# Mutating a minibinder against a small secreted protein from Hymenobacter

The target was a putative small secreted protein from Hymenobacter, possibly a single domain of it.

Target sequence: MKKALYPMLAAALLLSACDEADIEKGTPSCVRQKIINLERDTPCDEGAYVKEYSFQGKTVYVFDAGNCIADGSAEVTDADCNTLGYLGGFGGSIQINGENFSNAKYKRTVWEQ

Starting binder sequence: SPELEEEERRLLREAESKYLIYLMLLDMAGGDEEAVEEASSLFDEVMKAISRKLRRVRRRAAAQ

Structure prediction before any mutation:
């Protein structure tokens, strides 16, 4: 039996398992990196997500670490990962860049735990 | 949604395929405990990744 077959099949499994976080295609690379960091750093077992919206004529991203953290806030960024503001938290923030974020149009979930 | 149903079937077929590869690795490992442990660990990680994708597909299907 060829000794090289085991390492080849093991490498095939390894590559199948080395999928980075299952992130939707077309997500900006800076957002992909923030998702990787969020997945690593969240204390929650489930409920974390990153969602894409249209807001004030721009594509924006909401980063939520999950509901296991009381009074946690969700960061909102543009497509270049400039922070625009935060939603929730102790103050119950609902505005980003001077406008109620409820006006944002949901586009898709680009990643979820 | 026909697309989500097809993706679920694809993921289930992938799981079956990876299980067969896992069984081949166990057969090649024989009594080598280190090789068995390595194959099992890799298979566990593959199955975790497939399970996450299945949960997402099923949630999306339920939301539609």

All structures here were generated by a model, and all binding effects were predicted from those structures rather than measured.

## 1. Position 46

The first variant changed V to A at position 46, in the binder's second helix, and was predicted to bind worse than the starting design. Neither sequence could be placed reliably on the target, so the comparison was uncertain and no contacts could explain it. The starting design was kept.

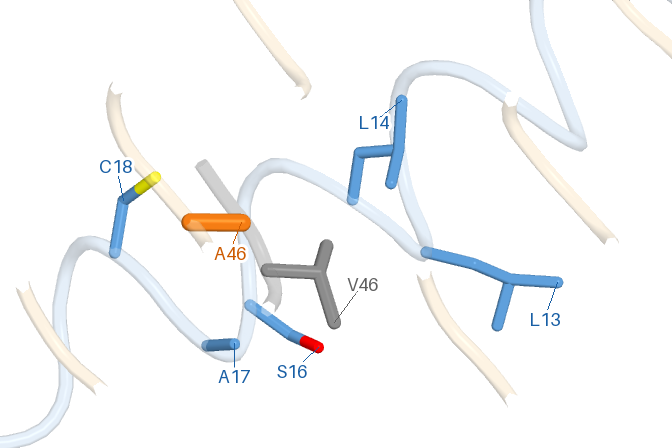
V to A at binder position 46 near target L13, L14 and A17, with the old side chain gray, the new one orange and target residues blue. In every panel, a dashed line is a polar contact in that particular model; the description keeps to bonds found in a majority of the models.

## 2. Positions 14, 35, 45 and 48

This variant combined E to L at position 14, A to Q at position 35, E to F at position 45 and K to A at position 48. Predicted target engagement improved greatly, and it became the best design so far.

A defined complex now emerged. In the binder's first helix, L14 rested against target E20. In the second, Q35 lay against target Y6 and shared a backbone hydrogen bond with it, while A48 touched target E39. Binder F45 nestled among target A17, A21, I23, I35, I36 and E39. This mostly nonpolar patch plausibly suited an aromatic ring better than a charged glutamate, although no single mutation could be credited.

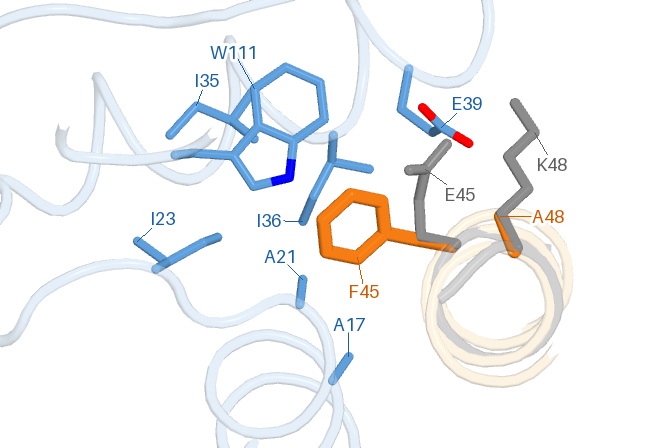
E to F at position 45 and K to A at position 48 near target I23, I35, I36 and E39, with the old binder superimposed on the new pose.

## 3. Position 25

With L to I at position 25, the complex was expected to be far less stable. Binder L25, in the first helix, had fitted against target Y6, L9, A10 and L13, whereas the variant had no dependable placement. Isoleucine is as large as leucine but branches nearer the backbone, suggesting that shape mattered here as well as hydrophobicity. Leucine stayed.

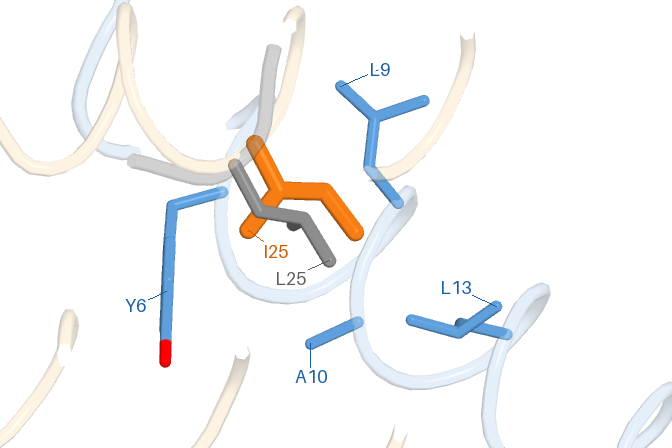
L to I at position 25, with target Y6, L9, A10 and L13.

## 4. Position 35

The variant with Q to Y at position 35 was predicted to bind far worse and was dropped. The new tyrosine still touched target Y6, but the backbone hydrogen bond disappeared and the binder shifted. Binder K18 gained hydrogen bonds to the target backbone, while binder I21 and M24 lost target L9, and binder L14 lost target E20. The bulky ring may have been accommodated at the expense of packing elsewhere.

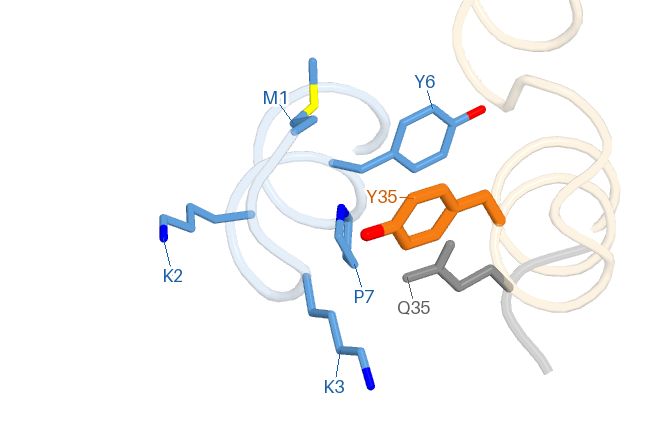
Q to Y at position 35, with target K2, K3, Y6 and P7.

## 5. Positions 6, 20, 35 and 38

This variant carried E to A at position 6, L to R at position 20, Q to F at position 35 and E to I at position 38. Modelled engagement fell sharply, and it was discarded.

No reliable complex formed. Binder E6 and L20 had made no consistent target contact, but Q35 and E38 had both hydrogen-bonded with target Y6. Nonpolar replacements there were a plausible cause, though their effects could not be separated from the others.

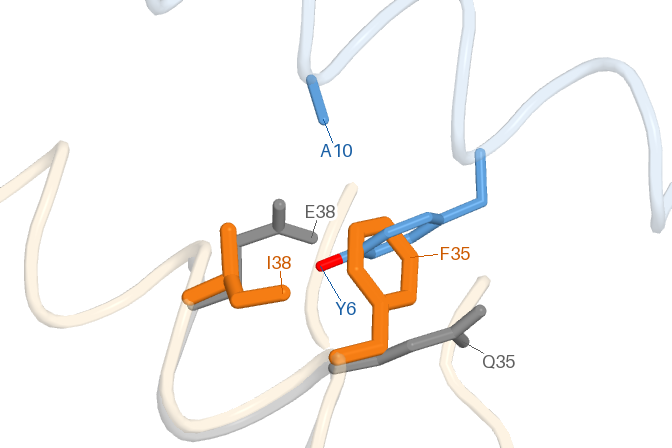
Q to F at position 35 and E to I at position 38 near target Y6 and A10, superimposed on the earlier pose.

## 6. Position 46

Given V to L at position 46, the complex was expected to be less stable, so valine was retained. Binder V46 had sat against target A17 and E20; leucine only grazed the surrounding residues. Binder R10 gained a salt bridge to target E20, but binder I21 and M24 lost target L9. With alanine also unfavorable in the starting design, valine's intermediate size seemed to suit this site.

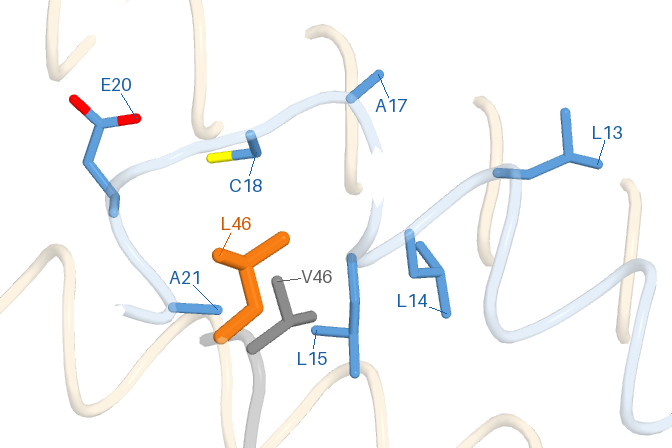
V to L at position 46, with target L14, L15, A17, E20 and A21.

## 7. Position 28

For M to I at position 28, predicted binding was worse, and methionine stayed. Binder M28, late in the first helix, had reached target L5, Y6 and L9. Isoleucine kept L5 and Y6 but missed L9. Binder I21 also lost target L9, and binder L25 lost target L13. Methionine's long, flexible chain probably followed this nonpolar surface more closely.

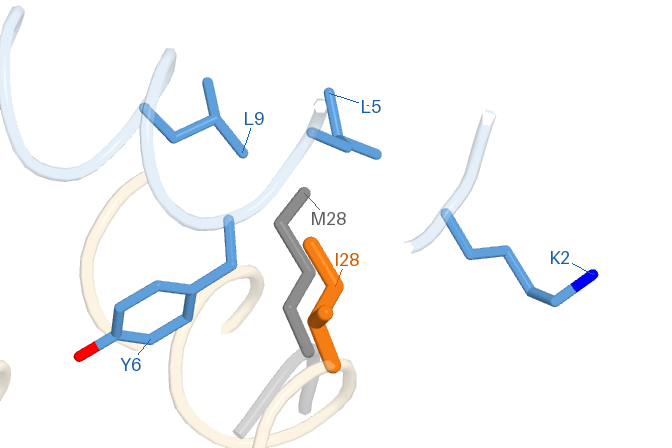
M to I at position 28, with target L5, Y6 and L9.

## 8. Positions 38, 42, 48 and 56

The mutations were E to R at position 38, L to V at position 42, A to I at position 48 and R to L at position 56. Computed engagement was greatly reduced, and none was kept.

The model could not settle on a placement. Binder E38 had hydrogen-bonded to target Y6, L42 had covered target A10, L13 and L14, and A48 had touched target E39; R56 had no regular partner. Charge reversal, lost packing or crowding could each have contributed.

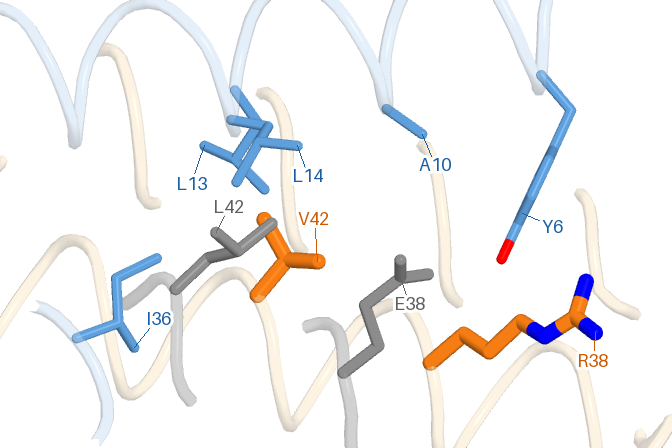
L to V at position 42 and E to R at position 38, with target Y6, A10, L13 and L14.

## 9. Positions 42, 45, 49 and 53

With L to I at position 42, F to Y at position 45, A to R at position 49 and K to H at position 53, the complex was predicted to be much less stable. The set was rejected.

Binder I42 kept leucine's partners, but Y45 touched only target L14 and A17, leaving most of phenylalanine's patch. Binder R49 gave up alanine's contacts with target E20 and A21, touching target A17 and forming a salt bridge with target E39. Binder H53 hydrogen-bonded to target E20 without lysine's salt bridge. The new interactions apparently did not offset the losses, though no mutation was isolated.

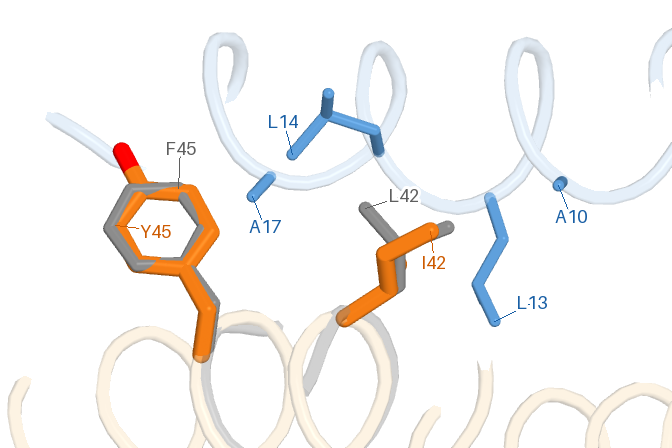
F to Y at position 45 and L to I at position 42 near target L13, L14 and A17, with the old binder superimposed on the new pose.

## 10. Positions 35, 38, 48 and 52

The variant with Q to M at position 35, E to M at position 38, A to K at position 48 and R to W at position 52 was predicted to bind far worse and was set aside.

Its position on the target was unresolved. It had replaced the polar binder residues beside target Y6, along with binder R52, which had formed a salt bridge with target E39 and leaned on target Q113. Any of these losses might have mattered, as might the longer side chain at position 48.

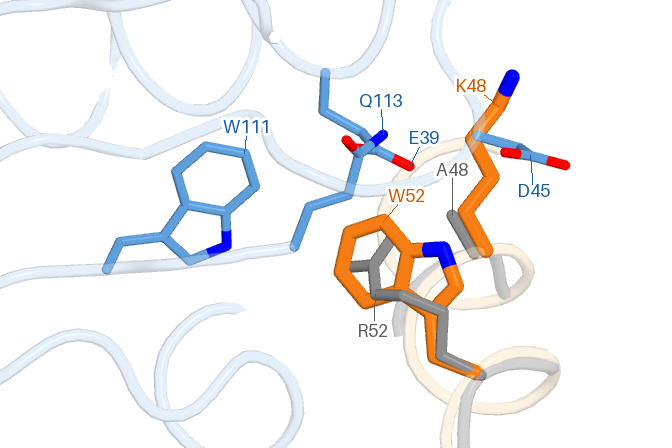
R to W at position 52 and A to K at position 48 near target E39 and Q113, superimposed on the earlier pose.

## 11. Position 21

Changing I to L at position 21 improved predicted engagement, and this became the best design so far. Both side chains lay against target L9 and L13, and binder M24 actually lost its contact with L9, so the contacts did not explain the gain. Leucine generally favors helices more than isoleucine does, which may have helped the binder's first helix.

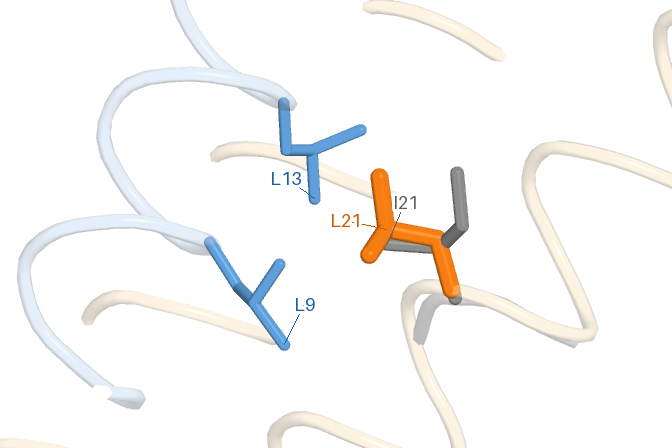
I to L at position 21, with target L9 and L13.

## 12. Position 53

With K to S at position 53, the complex was expected to be far less stable. Binder K53, in the second helix, had held target E20 through a salt bridge and a hydrogen bond to its backbone. Serine, short and uncharged, scarcely reached E20. This suggested that lysine's reach and positive charge were important, and it was retained.

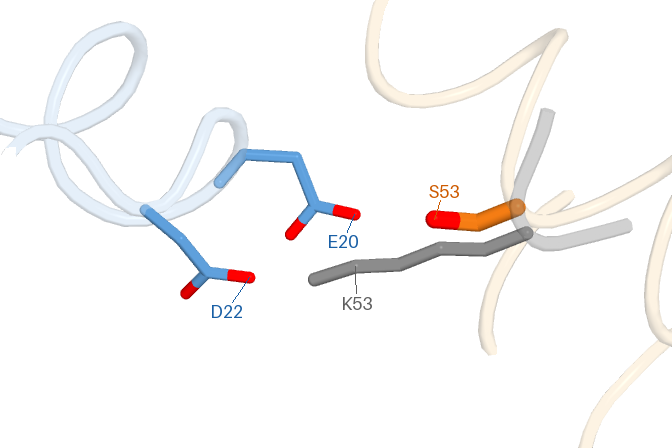
K to S at position 53, with target E20 and D22.

## 13. Position 21

The variant with L to K at position 21 was predicted to bind far worse, so leucine stayed. Binder L21 had rested on target L9 and L13, but with lysine no convincing arrangement was found. Both leucine and isoleucine had supported a complex, suggesting that this nonpolar surface tolerated a charged group poorly.

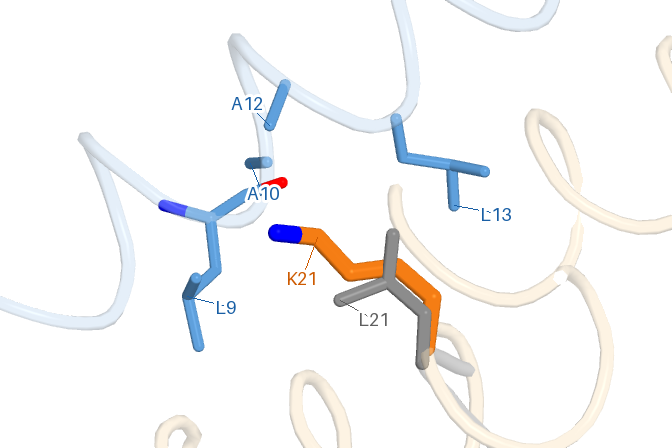
L to K at position 21 near target L9 and L13, superimposed on the earlier pose.

## 14. Positions 14, 25, 45 and 46

This variant combined L to R at position 14, L to F at position 25, F to W at position 45 and V to H at position 46. Modelled engagement dropped steeply, and it was discarded.

It had no well-defined placement. Binder L14 and V46 had touched target E20, L25 had covered the surface from target Y6 to L13, and F45 had occupied the patch around target I35. Every replacement was larger, so crowding was plausible but could not be assigned to one site.

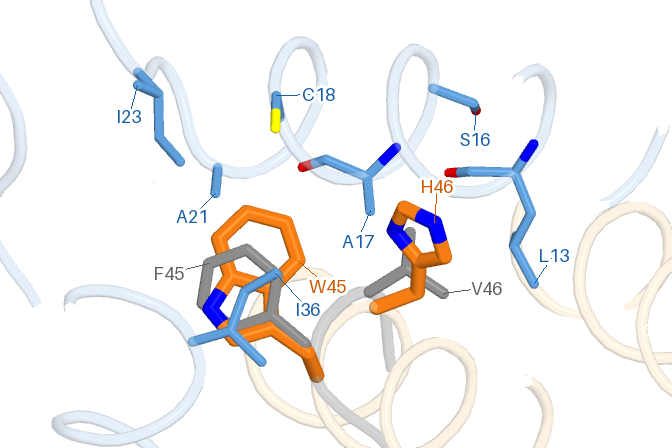
F to W at position 45 and V to H at position 46 near target A17, A21, I23 and I36, superimposed on the earlier pose.

## 15. Position 28

Given M to F at position 28, the complex was predicted to be much less stable. Of methionine's target partners, L5, Y6 and L9, phenylalanine kept only Y6. The binder moved, separating its L21 from target L9 and bringing its E7 near the like-charged target E20. As with isoleucine, a less flexible side chain seemed to fit poorly, and methionine remained.

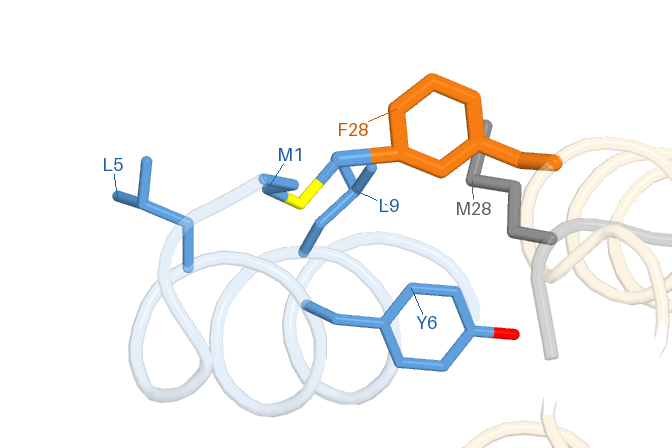
M to F at position 28, with target L5, Y6 and L9.

## 16. Position 46

For V to P at position 46, predicted binding was far worse, and valine was kept. Binder V46 had contacted target A17 and E20, whereas the variant could not be positioned reliably. Proline lacks a backbone amide hydrogen and tends to kink helices, so it may have distorted the second helix right beside binder F45.

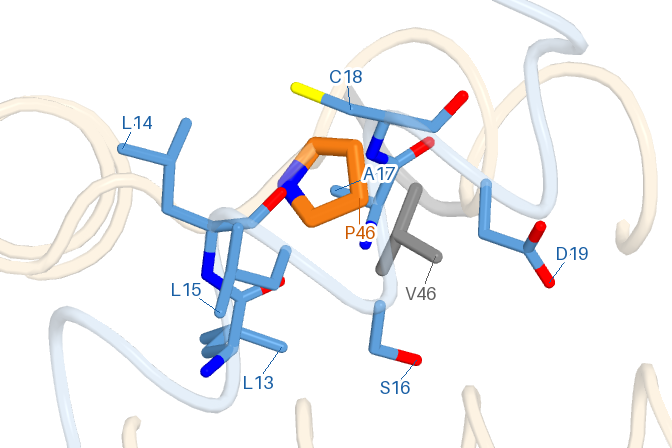
V to P at position 46 near target L13, L14 and A17, superimposed on the earlier pose.

## 17. Positions 21, 39, 48 and 53

The mutations were L to F at position 21, A to V at position 39, A to G at position 48 and K to R at position 53. Computed engagement was much reduced, and none was carried forward.

No trustworthy complex resulted. Larger side chains replaced binder L21, beside target L9 and L13, and binder A39, which had only brushed target Y6 and L13. Glycine could have loosened the helix facing target E39, while arginine kept the charge facing target E20 but altered its geometry. These possibilities could not be separated.

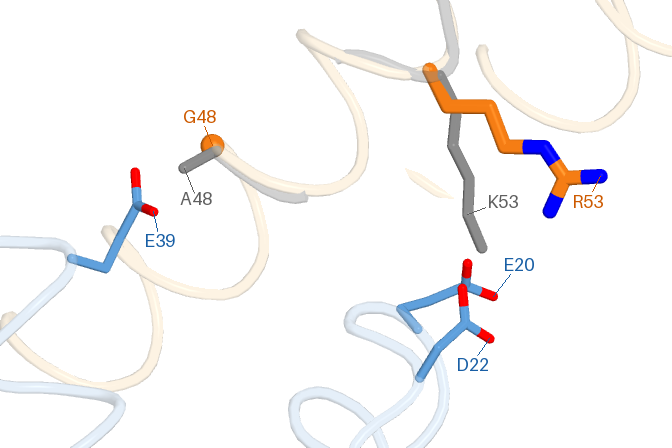
K to R at position 53 and A to G at position 48 near target E20, D22 and E39, superimposed on the earlier pose.

## 18. Position 42

With L to V at position 42 alone, the complex was expected to be far less stable, so leucine stayed. Both side chains touched target L13 and L14, leaving the loss unexplained by the contacts. Valine and isoleucine, both present in earlier unfavorable combinations, branch near the backbone and may have fitted less snugly than leucine.

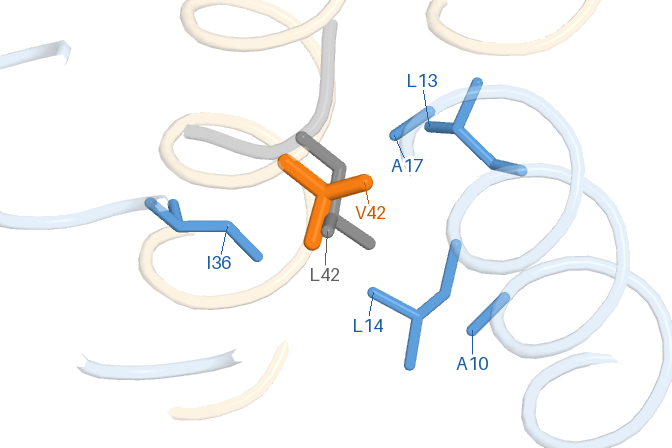
L to V at position 42, with target A10, L13 and L14.

## 19. Positions 14, 28, 35 and 45

The variant with L to V at position 14, M to F at position 28, Q to E at position 35 and F to E at position 45 was predicted to bind far worse and was dropped.

The model found no consistent placement. Binder contacts with target E20 and Y6 were put at risk, and glutamate replaced the ring that had lain among nonpolar residues near the acidic target E39. That mismatch was a plausible cause, but phenylalanine at position 28 had already been very unfavorable by itself.

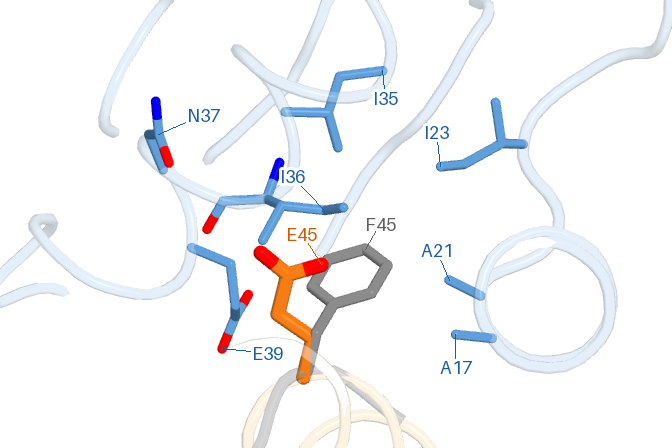
F to E at position 45 near target I23, I35, I36 and E39, superimposed on the earlier pose.

## What the predictions favored

The best design overall was variant 11, which added I to L at position 21 to the mutations of variant 2. It had a confidently modelled interface and was predicted to bind far better than the start.

Final binder sequence: SPELEEEERRLLRLAESKYLLYLMLLDMAGGDEEQVEEASSLFDFVMAAISRKLRRVRRRAAAQ

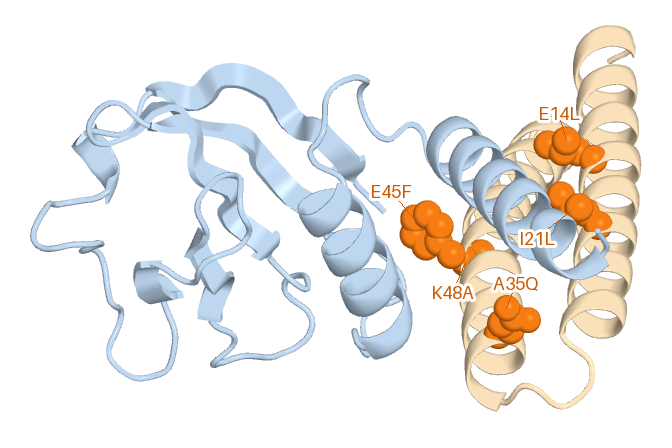
The whole final complex, with the target pale blue, the binder pale orange and side chains that differ from the start as orange spheres.

The predictions favored closely fitting nonpolar side chains along the target helix bearing L5, Y6, L9, L13 and L14: leucine at binder positions 21, 25 and 42, and flexible methionine at 28. Binder V46 suited target A17 and E20. Binder F45 covered the patch around target I23, I35 and I36, flanked by small alanines at 48 and 49, although these were never tested singly.

Polar residues completed the modelled interface. Binder Q35 and E38 hydrogen-bonded with target Y6, and binder K18 with target S16. Positively charged binder R52 and K53 paired with target E39 and E20 respectively, with the clearest support for K53.

The predictions disfavored branching near the backbone at binder positions 25, 28 and 42, aromatic rings at 28 and 35, lysine at 21, a short uncharged residue at 53, and alanine, leucine or proline at 46. On this target, they favored matching side-chain shape over simply adding hydrophobic bulk.